A tryptophan on one helix was the most distinctive residue of this site on the tail assembly chaperone from Caudoviricetes. Around it lay acidic side chains, other helical residues and several loops bearing nonpolar groups. The binder was an antibody Fv. All structures and effects on binding described here were computed, not measured, and may be mistaken.

Target sequence: MKITKVSALSGKTNEMDLDITEDRLLAWQNAADDDPNRFVQHAFPDLTDDEREFLITGVTQEEWDATFPPEEEDMDEADWVGR

Starting antibody: VH: EVQLVQSGAEVKKPGASVKVSCKASGYPIRLRSIYWVRQAPGQGLEWIGEINPIQDLRNFNEKFKSRATLTVDTSTSTAYLELSSLRSEDTAVYYCARMAYKAYWGQGTLVTVSS VL: DIQMTQSPSSLSASVGDRVTITCKASQNINKNLAWFQQKPGKAPKGLIRSISTLESGVPSRFSGSGSGTDFTLTISSLQPEDFATYYCQQSYGLHITFGQGTKVEIK

A model of the two together, with the target as the first chain:
Amino acid sequence: MKITKVSALSGKTNEMDLDITEDRLLAWQNAADDDPNRFVQHAFPDLTDDEREFLITGVTQEEWDATFPPEEEDMDEADWVGR
Amino acid sequence: EVQLVQSGAEVKKPGASVKVSCKASGYPIRLRSIYWVRQAPGQGLEWIGEINPIQDLRNFNEKFKSRATLTVDTSTSTAYLELSSLRSEDTAVYYCARMAYKAYWGQGTLVTVSS
Amino acid sequence: DIQMTQSPSSLSASVGDRVTITCKASQNINKNLAWFQQKPGKAPKGLIRSISTLESGVPSRFSGSGSGTDFTLTISSLQPEDFATYYCQQSYGLHITFGQGTKVEIK
């Protein structure tokens, strides 16, 4: 189904087409504090980590990459220390 | 640019606690879960837990659940791992990370537990 | 917890070789499999997520494949900078687990 969320990064409305049902979405959103389905991993085992993050934050990979451009040569020794 | 910068090395005695900080810059820390992973000398990677600031949810490896505390201070853009009741087996490099879309790791914090 | 088992534990290869590392999960983890590279004294670095999605800035000689329980990281033409330890990681369940690592040494 098409999921629409306000991005926690930009405040803009983003959309993503996810292989989920409205019933599962509502069950996750309404899960009690002691319900394992409150965790996105339990509620949506078929989604990738990127898709799970969209459900939580509304941020897409495109928006992330535009805001935080990828570093070149990620394989060199200094890539873990930005300055 | 996105970076995670961790606090410096610590030397602790058995039974003490340690609090490792992880300062996020280049993005709002509330946007992504922060994962904590450790690596004992010469060993592989061991996941400790995660904190999701938006949902205010914490998820722990059962091995650490009774001794680990995860917090985030959004006003300082800093995540914290506190590990109590330290043992010599807790000697490791402790990493913070965020994983979605691209993995970013802190530089690591060596915690040495010795008598 | 889901156990992740890597093979081999170590290997030696020459520059230009095709290197294959396998990772087996103790149960179906769907697509929730990532690969990380770690050089001595450094933090791990993400290579691949969701089985086969190359992280930005990672050279195209790295690829991932597999499904369900059996996964493979391939380096098509080993370079001197690929001398490292490689870890698989599953995120299917609540409890994230890593493989034990595969050390790649240059002959």
């Amino acid at each position: 189904m098409k999921i629409t969320k306000v991005s926690a990064l930009s405040g803009k409305t983003n959309e993503m087409d996810l292989d989920i049902t409205e019933d599962r979405l509502l069950a996750w959103q309404n899960a009690a504090d002691d319900d394992p389905n409150r965790f996105v991993q339990h509620a949506f085992p078929d989604l990738t980590d990127d898709e799970r993050e969209f459900l939580i934050t509304g941020v897409t990979q495109e928006e992330w990459d535009a805001t935080f451009p990828p570093e070149e040569e990620d394989m060199d020794e200094a890539d873990w220390v930005g300055r | 640019e996105v970076q995670l910068v961790q606090s410096g090395a610590e030397v602790k005695k058995p039974g003490a606690s340690v609090k490792v900080s992880c300062k996020a810059s280049g993005y709002p820390i509330r946007l992504r879960s922060i994962y904590w992973v450790r690596q004992a000398p010469g060993q592989g990677l061991e996941w400790i837990g995660e904190i999701n600031p938006i949902q205010d949810l914490r998820n722990f490896n059962e091995k650490f659940k009774s001794r680990a505390t995860l917090t985030v201070d959004t006003s300082t853009s800093t995540a914290y791992l506190e590990l109590s009741s330290l043992r010599s087996e807790d000697t490791a490099v402790y990493y913070c990370a965020r994983m979605a879309y691209k993995a970013y790791w802190g530089q690591g914090t060596l915690v040495t537990v010795s008598s | 917890d889901i156990q992740m088992t890597q093979s081999p534990s170590s290997l030696s290869a020459s520059v230009g070789d095709r290197v294959t590392i396998t990772c087996k999960a103790s149960q179906n983890i769907n697509k929730n499999l990532a690969w990380f590279q770690q050089k001595p004294g450094k933090a791990p670095k993400g290579l691949i997520r969701s089985i086969s999605t190359l992280e930005s800035g990672v050279p195209s000689r790295f690829s991932g494949s597999g499904s369900g329980t059996d996964f493979t990281l391939t380096i098509s033409s080993l370079q001197p900078e690929d001398f490292a330890t490689y870890y698989c990681q599953q995120s299917y369940g609540l409890h994230i687990t890593f493989g034990q690592g595969t050390k790649v040494e240059i002959k």

Heavy-chain residues carry the prefix H:, light-chain residues L:, and target residues none; numbering is sequential along each chain. Each mutant was made from the current lead, initially the starting antibody, and compared with it.

The first mutation was H:Tyr101Phe, in CDR-H3. The tyrosine lay against Asp50, Val59, Thr60, Gln61 and Trp64, and hydrogen-bonded to the backbone of Val59, while its own backbone bonded to Asp50. For this mutant, the predicted affinity held steady. Phenylalanine kept the packing and reached Glu53 but gave up the bond to Val59, suggesting that the hydroxyl contributed little. The lead was unchanged.

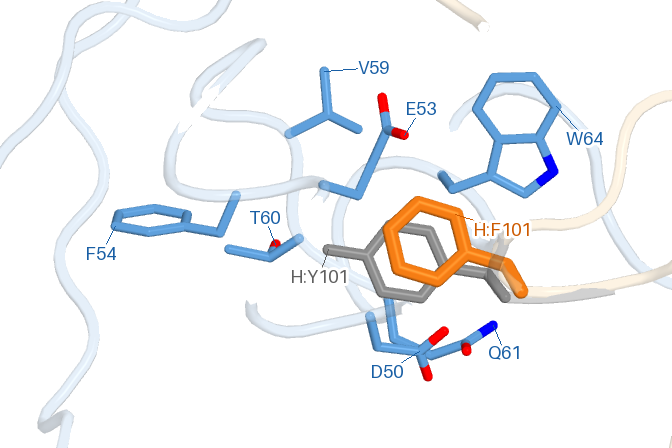
H:Tyr101Phe beside Asp50, Gln61 and Trp64, with the old side chain in gray, the new one in orange and target residues in blue. These views use one predicted model apiece and draw its polar contacts as dashes; the text counts only contacts that most of the models share.

H:Tyr104Trp enlarged a CDR-H3 residue that only grazed Trp64. Given this mutation, the model expected unaltered binding. The larger ring did rest against Trp64, but extra aromatic contact at this spot apparently added little, and tyrosine stayed.

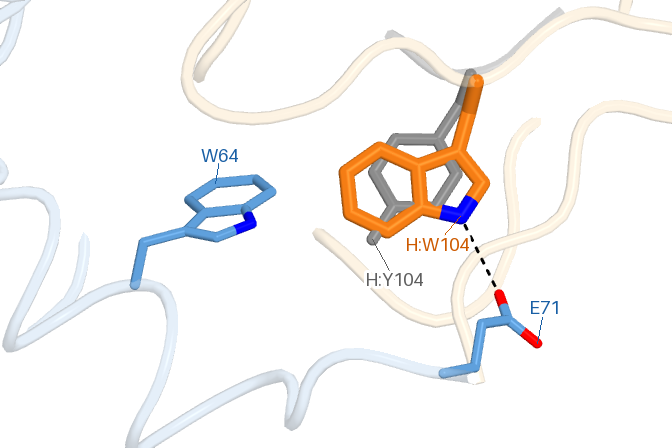
H:Tyr104Trp with Trp64 and Glu71.

H:Tyr101Glu put an acid in place of the ring that stretched between Asp50 and Trp64. Relative to the current lead, it seemed in the model to leave complex formation unaffected. Glutamate kept the backbone bond to Asp50 and touched Gln61 and Trp64, though it brought a like charge close to Asp50. Elsewhere, L:Asn32 gained a hydrogen bond to the backbone of Pro45. The mutant was set aside, but its tolerance implied that the aromatic ring was dispensable.

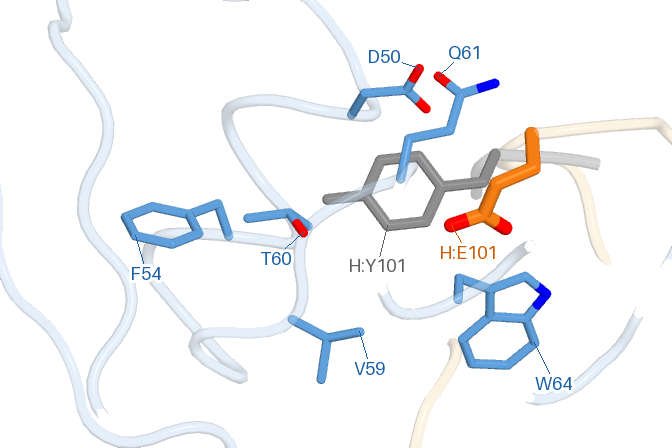
H:Tyr101Glu with Asp50, Gln61 and Trp64.

H:Tyr101Pro replaced the same tyrosine, with its broad packing and its bonds to Asp50 and Val59. The mutation was predicted to be beneficial for binding, and the mutant became the current lead. Proline touched only Trp64. The backbone of L:Leu94 gained a hydrogen bond to Gln41, while H:Arg98 drew back from Trp64 and L:Arg49 lost its bond to Gln61. Such a reduced set of contacts did not explain the gain. Because proline restricts backbone rotation, it may have held CDR-H3 in a suitable shape, which neither an aromatic nor an acidic side chain would enforce.

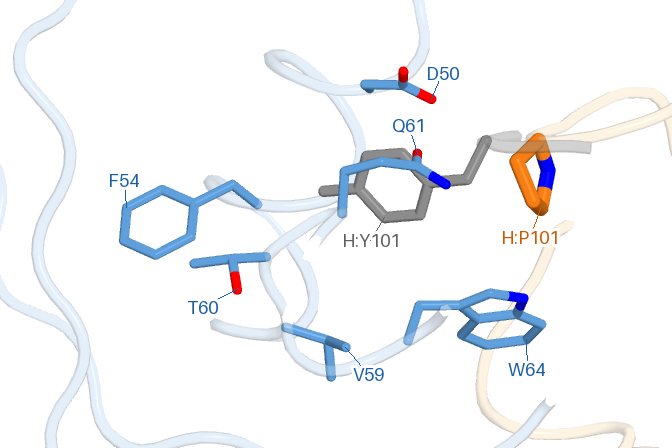
H:Tyr101Pro with Asp50, Val59, Gln61 and Trp64.

H:Leu31Thr altered CDR-H1, where the leucine of the current lead nestled against Ala8, Leu9 and Trp64. With this mutation, predicted binding went down sharply. Threonine reached only Ala8, and the antibody shifted on the target, regaining some contacts around Gln61 and Trp64 but losing polar links to Gln41, Asp46 and Glu71. A shorter, more polar side chain probably could not bridge the nonpolar patch between the target's loop and the tryptophan. Leucine was retained.

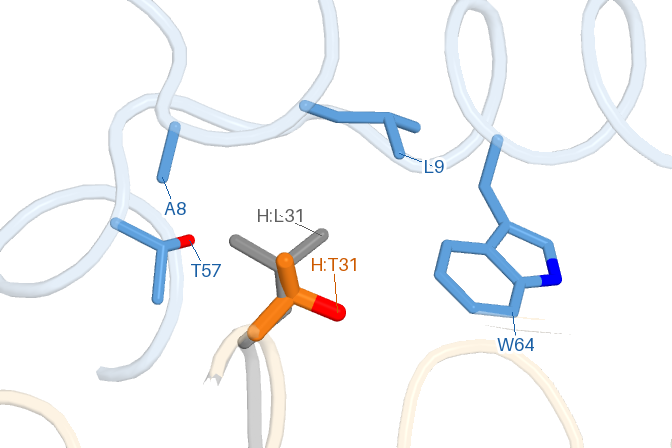
H:Leu31Thr with Ala8, Leu9 and Trp64.

L:Asn30Ser shortened a CDR-L1 residue that hydrogen-bonded to Asp46. The modelled affinity of this mutant stayed level. Serine also bonded to Asp46 and sat close against it, although a salt bridge from H:Lys102 to Glu71 disappeared elsewhere. Either small polar side chain seemed able to serve the aspartate, and the lead kept asparagine.

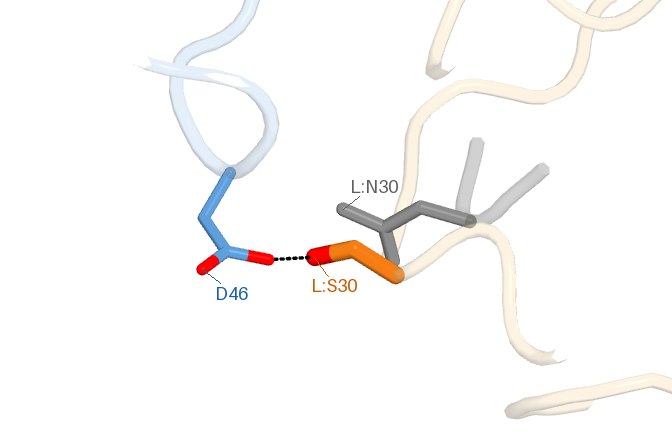
L:Asn30Ser with Asp46.

H:Leu31Asn returned to the leucine that joined Ala8, Leu9 and Trp64. Here the model expected greatly diminished binding. It could not place the antibody on the target with confidence, so no new contacts could be assigned. Asparagine is close to leucine in size but ends in a polar amide. Taken with the threonine mutant, this suggested that the patch needed nonpolar character, and leucine again remained.

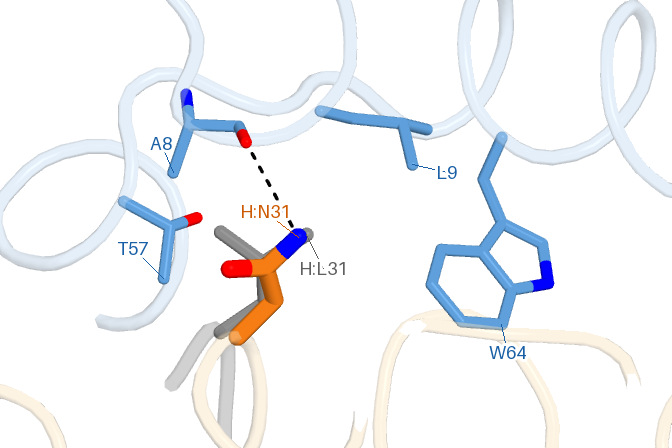
H:Leu31Asn with Ala8, Leu9 and Trp64.

H:Ser33Ala removed the hydroxyl from a CDR-H1 residue in marginal contact with Glu53. In the prediction, complex formation appeared unaffected. Alanine made no lasting contact, the antibody shifted, and the hydrogen bonds from L:Asn30 to Asp46 and L:Leu94 to Gln41 were lost. Neither the serine nor those bonds seemed essential, but the mutation offered no advantage and was dropped.

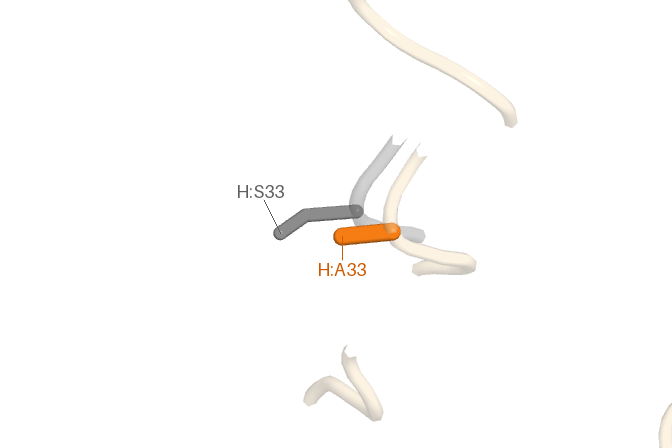
H:Ser33Ala, with no target residue near enough to be drawn.

H:Asp56Gln removed a negative charge from a CDR-H2 position that had no consistent contact with the target. It was computed to be neutral for binding and was not adopted. Glutamine likewise found no partner. Although the target was acidic, this aspartate was presumably too distant for its charge to matter.

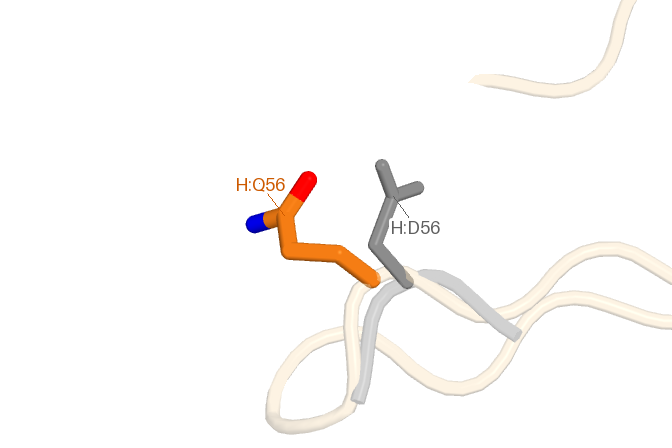
H:Asp56Gln, with no target residue within drawing range.

H:Ile54Phe changed a nearby CDR-H2 residue, which in the current lead leaned on Thr57. When this mutation was made, predicted binding went up, and the mutant took over as the current lead. Phenylalanine kept Thr57 and extended to Ala8 and Ile56. H:Pro101 also came into contact with Gln61, while the links from H:Lys102 to Glu71 and L:Leu94 to Gln41 lapsed. The broad ring probably covered more of the largely nonpolar surface between the helix and the Ala8 loop than isoleucine could.

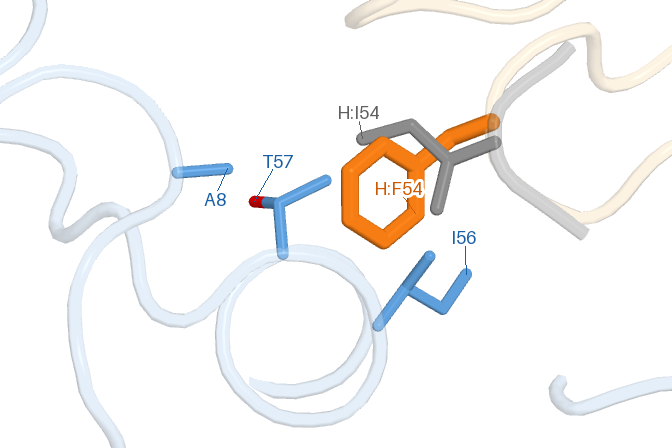
H:Ile54Phe with Ala8, Ile56 and Thr57.

H:Pro28Val exchanged a CDR-H1 proline that rested on Phe68. For this mutant, the computed affinity was about the same. Valine also met Phe68; elsewhere, L:Lys45 came near the like-charged Arg83, and H:Pro101 lost touch with Gln61. Either compact nonpolar residue seemed adequate beside Phe68, so the lead stood.

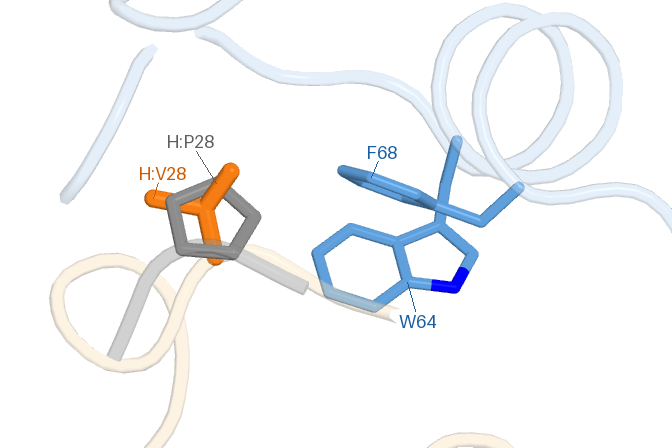
H:Pro28Val with Trp64 and Phe68.

H:Pro101Leu replaced the CDR-H3 proline, which now touched Gln61 and Trp64. Given leucine, the model expected diminished binding, and proline was kept. Yet leucine contacted Asp50, Thr60, Gln61 and Trp64, and its backbone hydrogen-bonded to Asp50 and Gln61. Other heavy-chain residues gained contacts too, although H:Leu31 lost its hold on Trp64. As with tyrosine, phenylalanine and glutamate, wider contact from this position did not match proline, consistent with the idea that loop shape mattered more here.

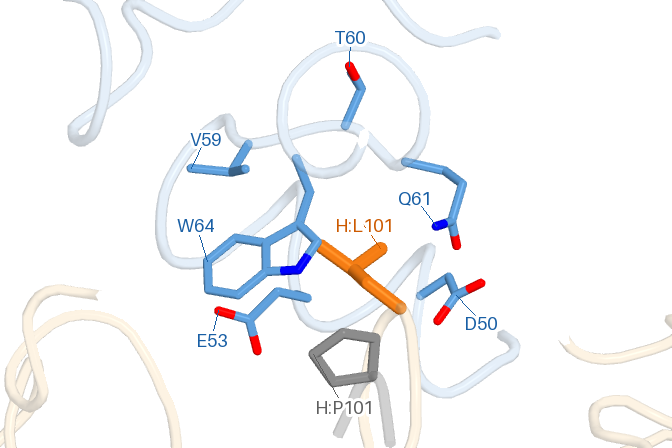
H:Pro101Leu with Asp50, Thr60, Gln61 and Trp64.

H:Asn59Gln lengthened a CDR-H2 side chain that lay against Phe39. Relative to the current lead, it appeared to make no difference to modelled complex formation. Glutamine maintained the contact with Phe39, and H:Pro101 drew away from Gln61. The extra methylene apparently found nothing further to engage, and the mutation was not carried forward.

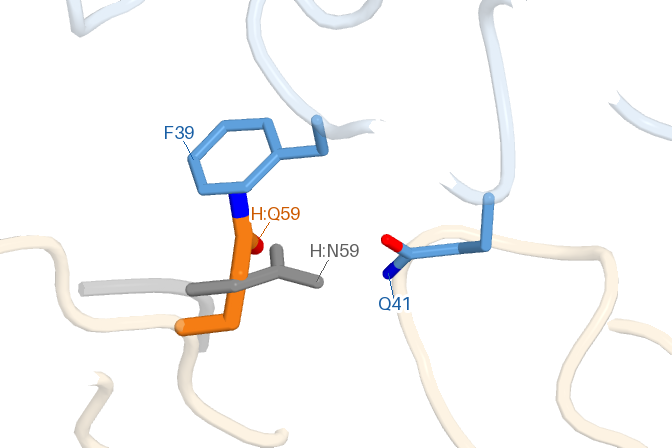
H:Asn59Gln with Phe39 and Gln41.

H:Arg98Tyr altered the base of CDR-H3, where the arginine only brushed Trp64. It was predicted to be strongly detrimental to binding, and was discarded. Tyrosine made no persistent contact with the target, but the loss of so faint a contact could hardly account for the decline. An arginine at this position often braces CDR-H3 in antibodies, so the ring may have disturbed the loop from within.

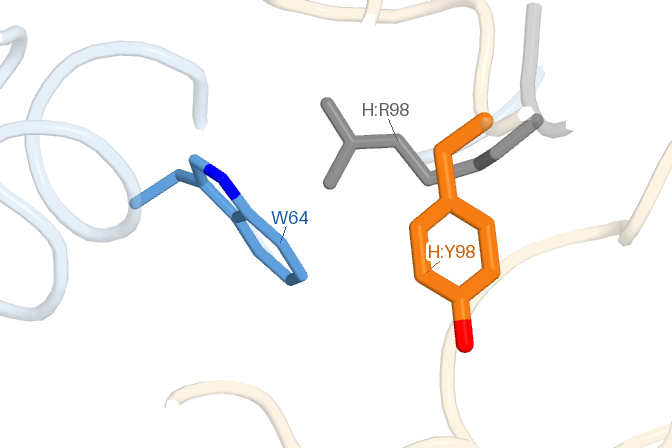
H:Arg98Tyr with Trp64.

H:Ala100Asn introduced an amide into CDR-H3, at an alanine that had no stable target contact in the current lead. With asparagine in place, predicted binding rose, and this mutant became the current lead. The new residue hydrogen-bonded to Glu53. Elsewhere, H:Glu1 settled against Glu71 and H:Pro101 lost its contact with Gln61. The gain plausibly came from offering the Glu53 carboxylate a hydrogen-bond donor, which a methyl group cannot provide.

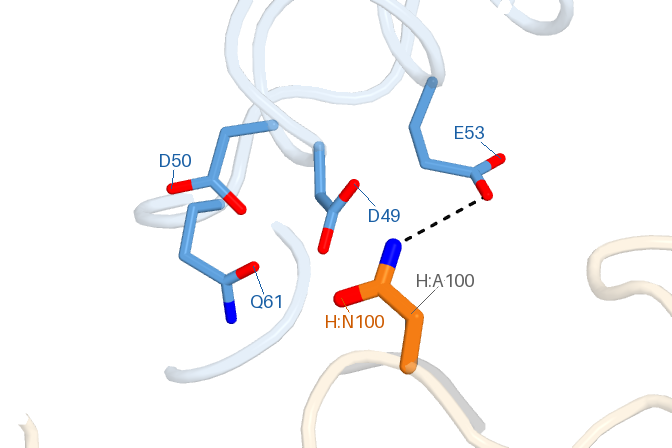
H:Ala100Asn with Asp49, Asp50, Glu53 and Gln61.

H:Lys102Asn removed a positive charge from CDR-H3, where the lysine by now only skimmed Glu77. The predicted affinity held steady, and the lead kept lysine. Asparagine had no regular partner on the target. The earlier salt bridge to Glu71 had come and gone among the mutants, which also suggested that this lysine contributed little.

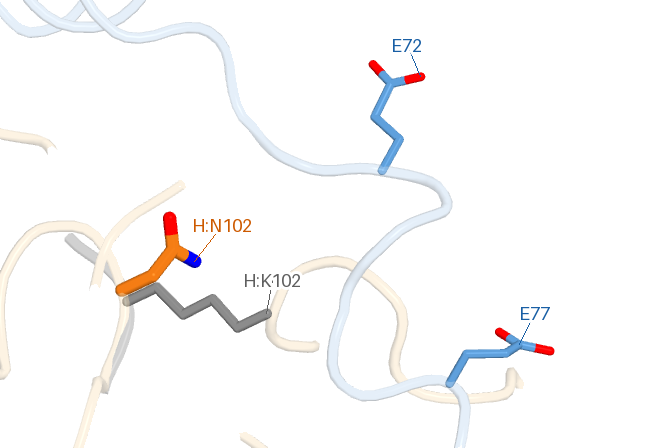
H:Lys102Asn with Glu72 and Glu77.

The best design overall carried H:Tyr101Pro, H:Ile54Phe and H:Ala100Asn. It was predicted to bind far better than the starting antibody, and its interface was modelled with confidence.

Final antibody: VH: EVQLVQSGAEVKKPGASVKVSCKASGYPIRLRSIYWVRQAPGQGLEWIGEINPFQDLRNFNEKFKSRATLTVDTSTSTAYLELSSLRSEDTAVYYCARMNPKAYWGQGTLVTVSS VL: DIQMTQSPSSLSASVGDRVTITCKASQNINKNLAWFQQKPGKAPKGLIRSISTLESGVPSRFSGSGSGTDFTLTISSLQPEDFATYYCQQSYGLHITFGQGTKVEIK

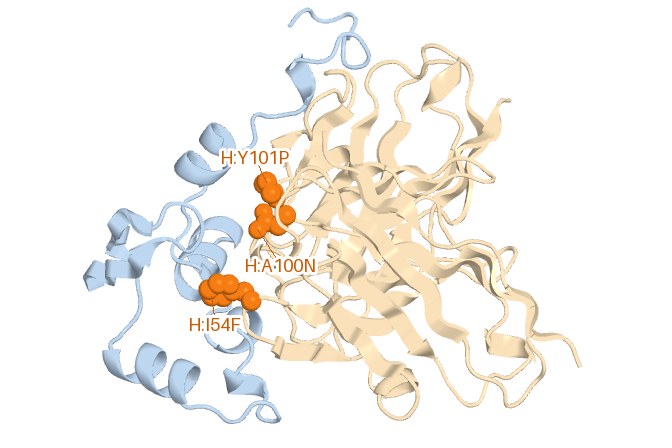
The whole final complex, with the target in pale blue, the antibody in pale orange and the side chains that differ from the start as orange spheres.

The predictions favored a binder that covered the nonpolar surface running from Trp64 through Leu9 and Ala8 to Ile56 and Thr57. That meant leucine at H:31, an aromatic ring at H:54, and proline at H:101 beside Trp64, where larger side chains did less well despite touching more. They also favored polar partners for Glu53: an amide at H:100, alongside the salt bridge from H:Arg32, which was present at both start and finish but never varied. At the margins, a small hydrogen-bonding residue at L:30 suited Asp46, a compact nonpolar one at H:28 suited Phe68, and either amide at H:59 suited Phe39.

The changes to avoid, by the same predictions, were polar residues at H:31, loss of the proline at H:101, and tyrosine in place of H:Arg98, a residue that seemed important despite its slight contact with the target. Removing peripheral charges or enlarging the ring at H:104 brought no expected benefit. What the models rewarded on this target was well-placed nonpolar packing, a donor for Glu53 and, probably, a well-supported CDR-H3.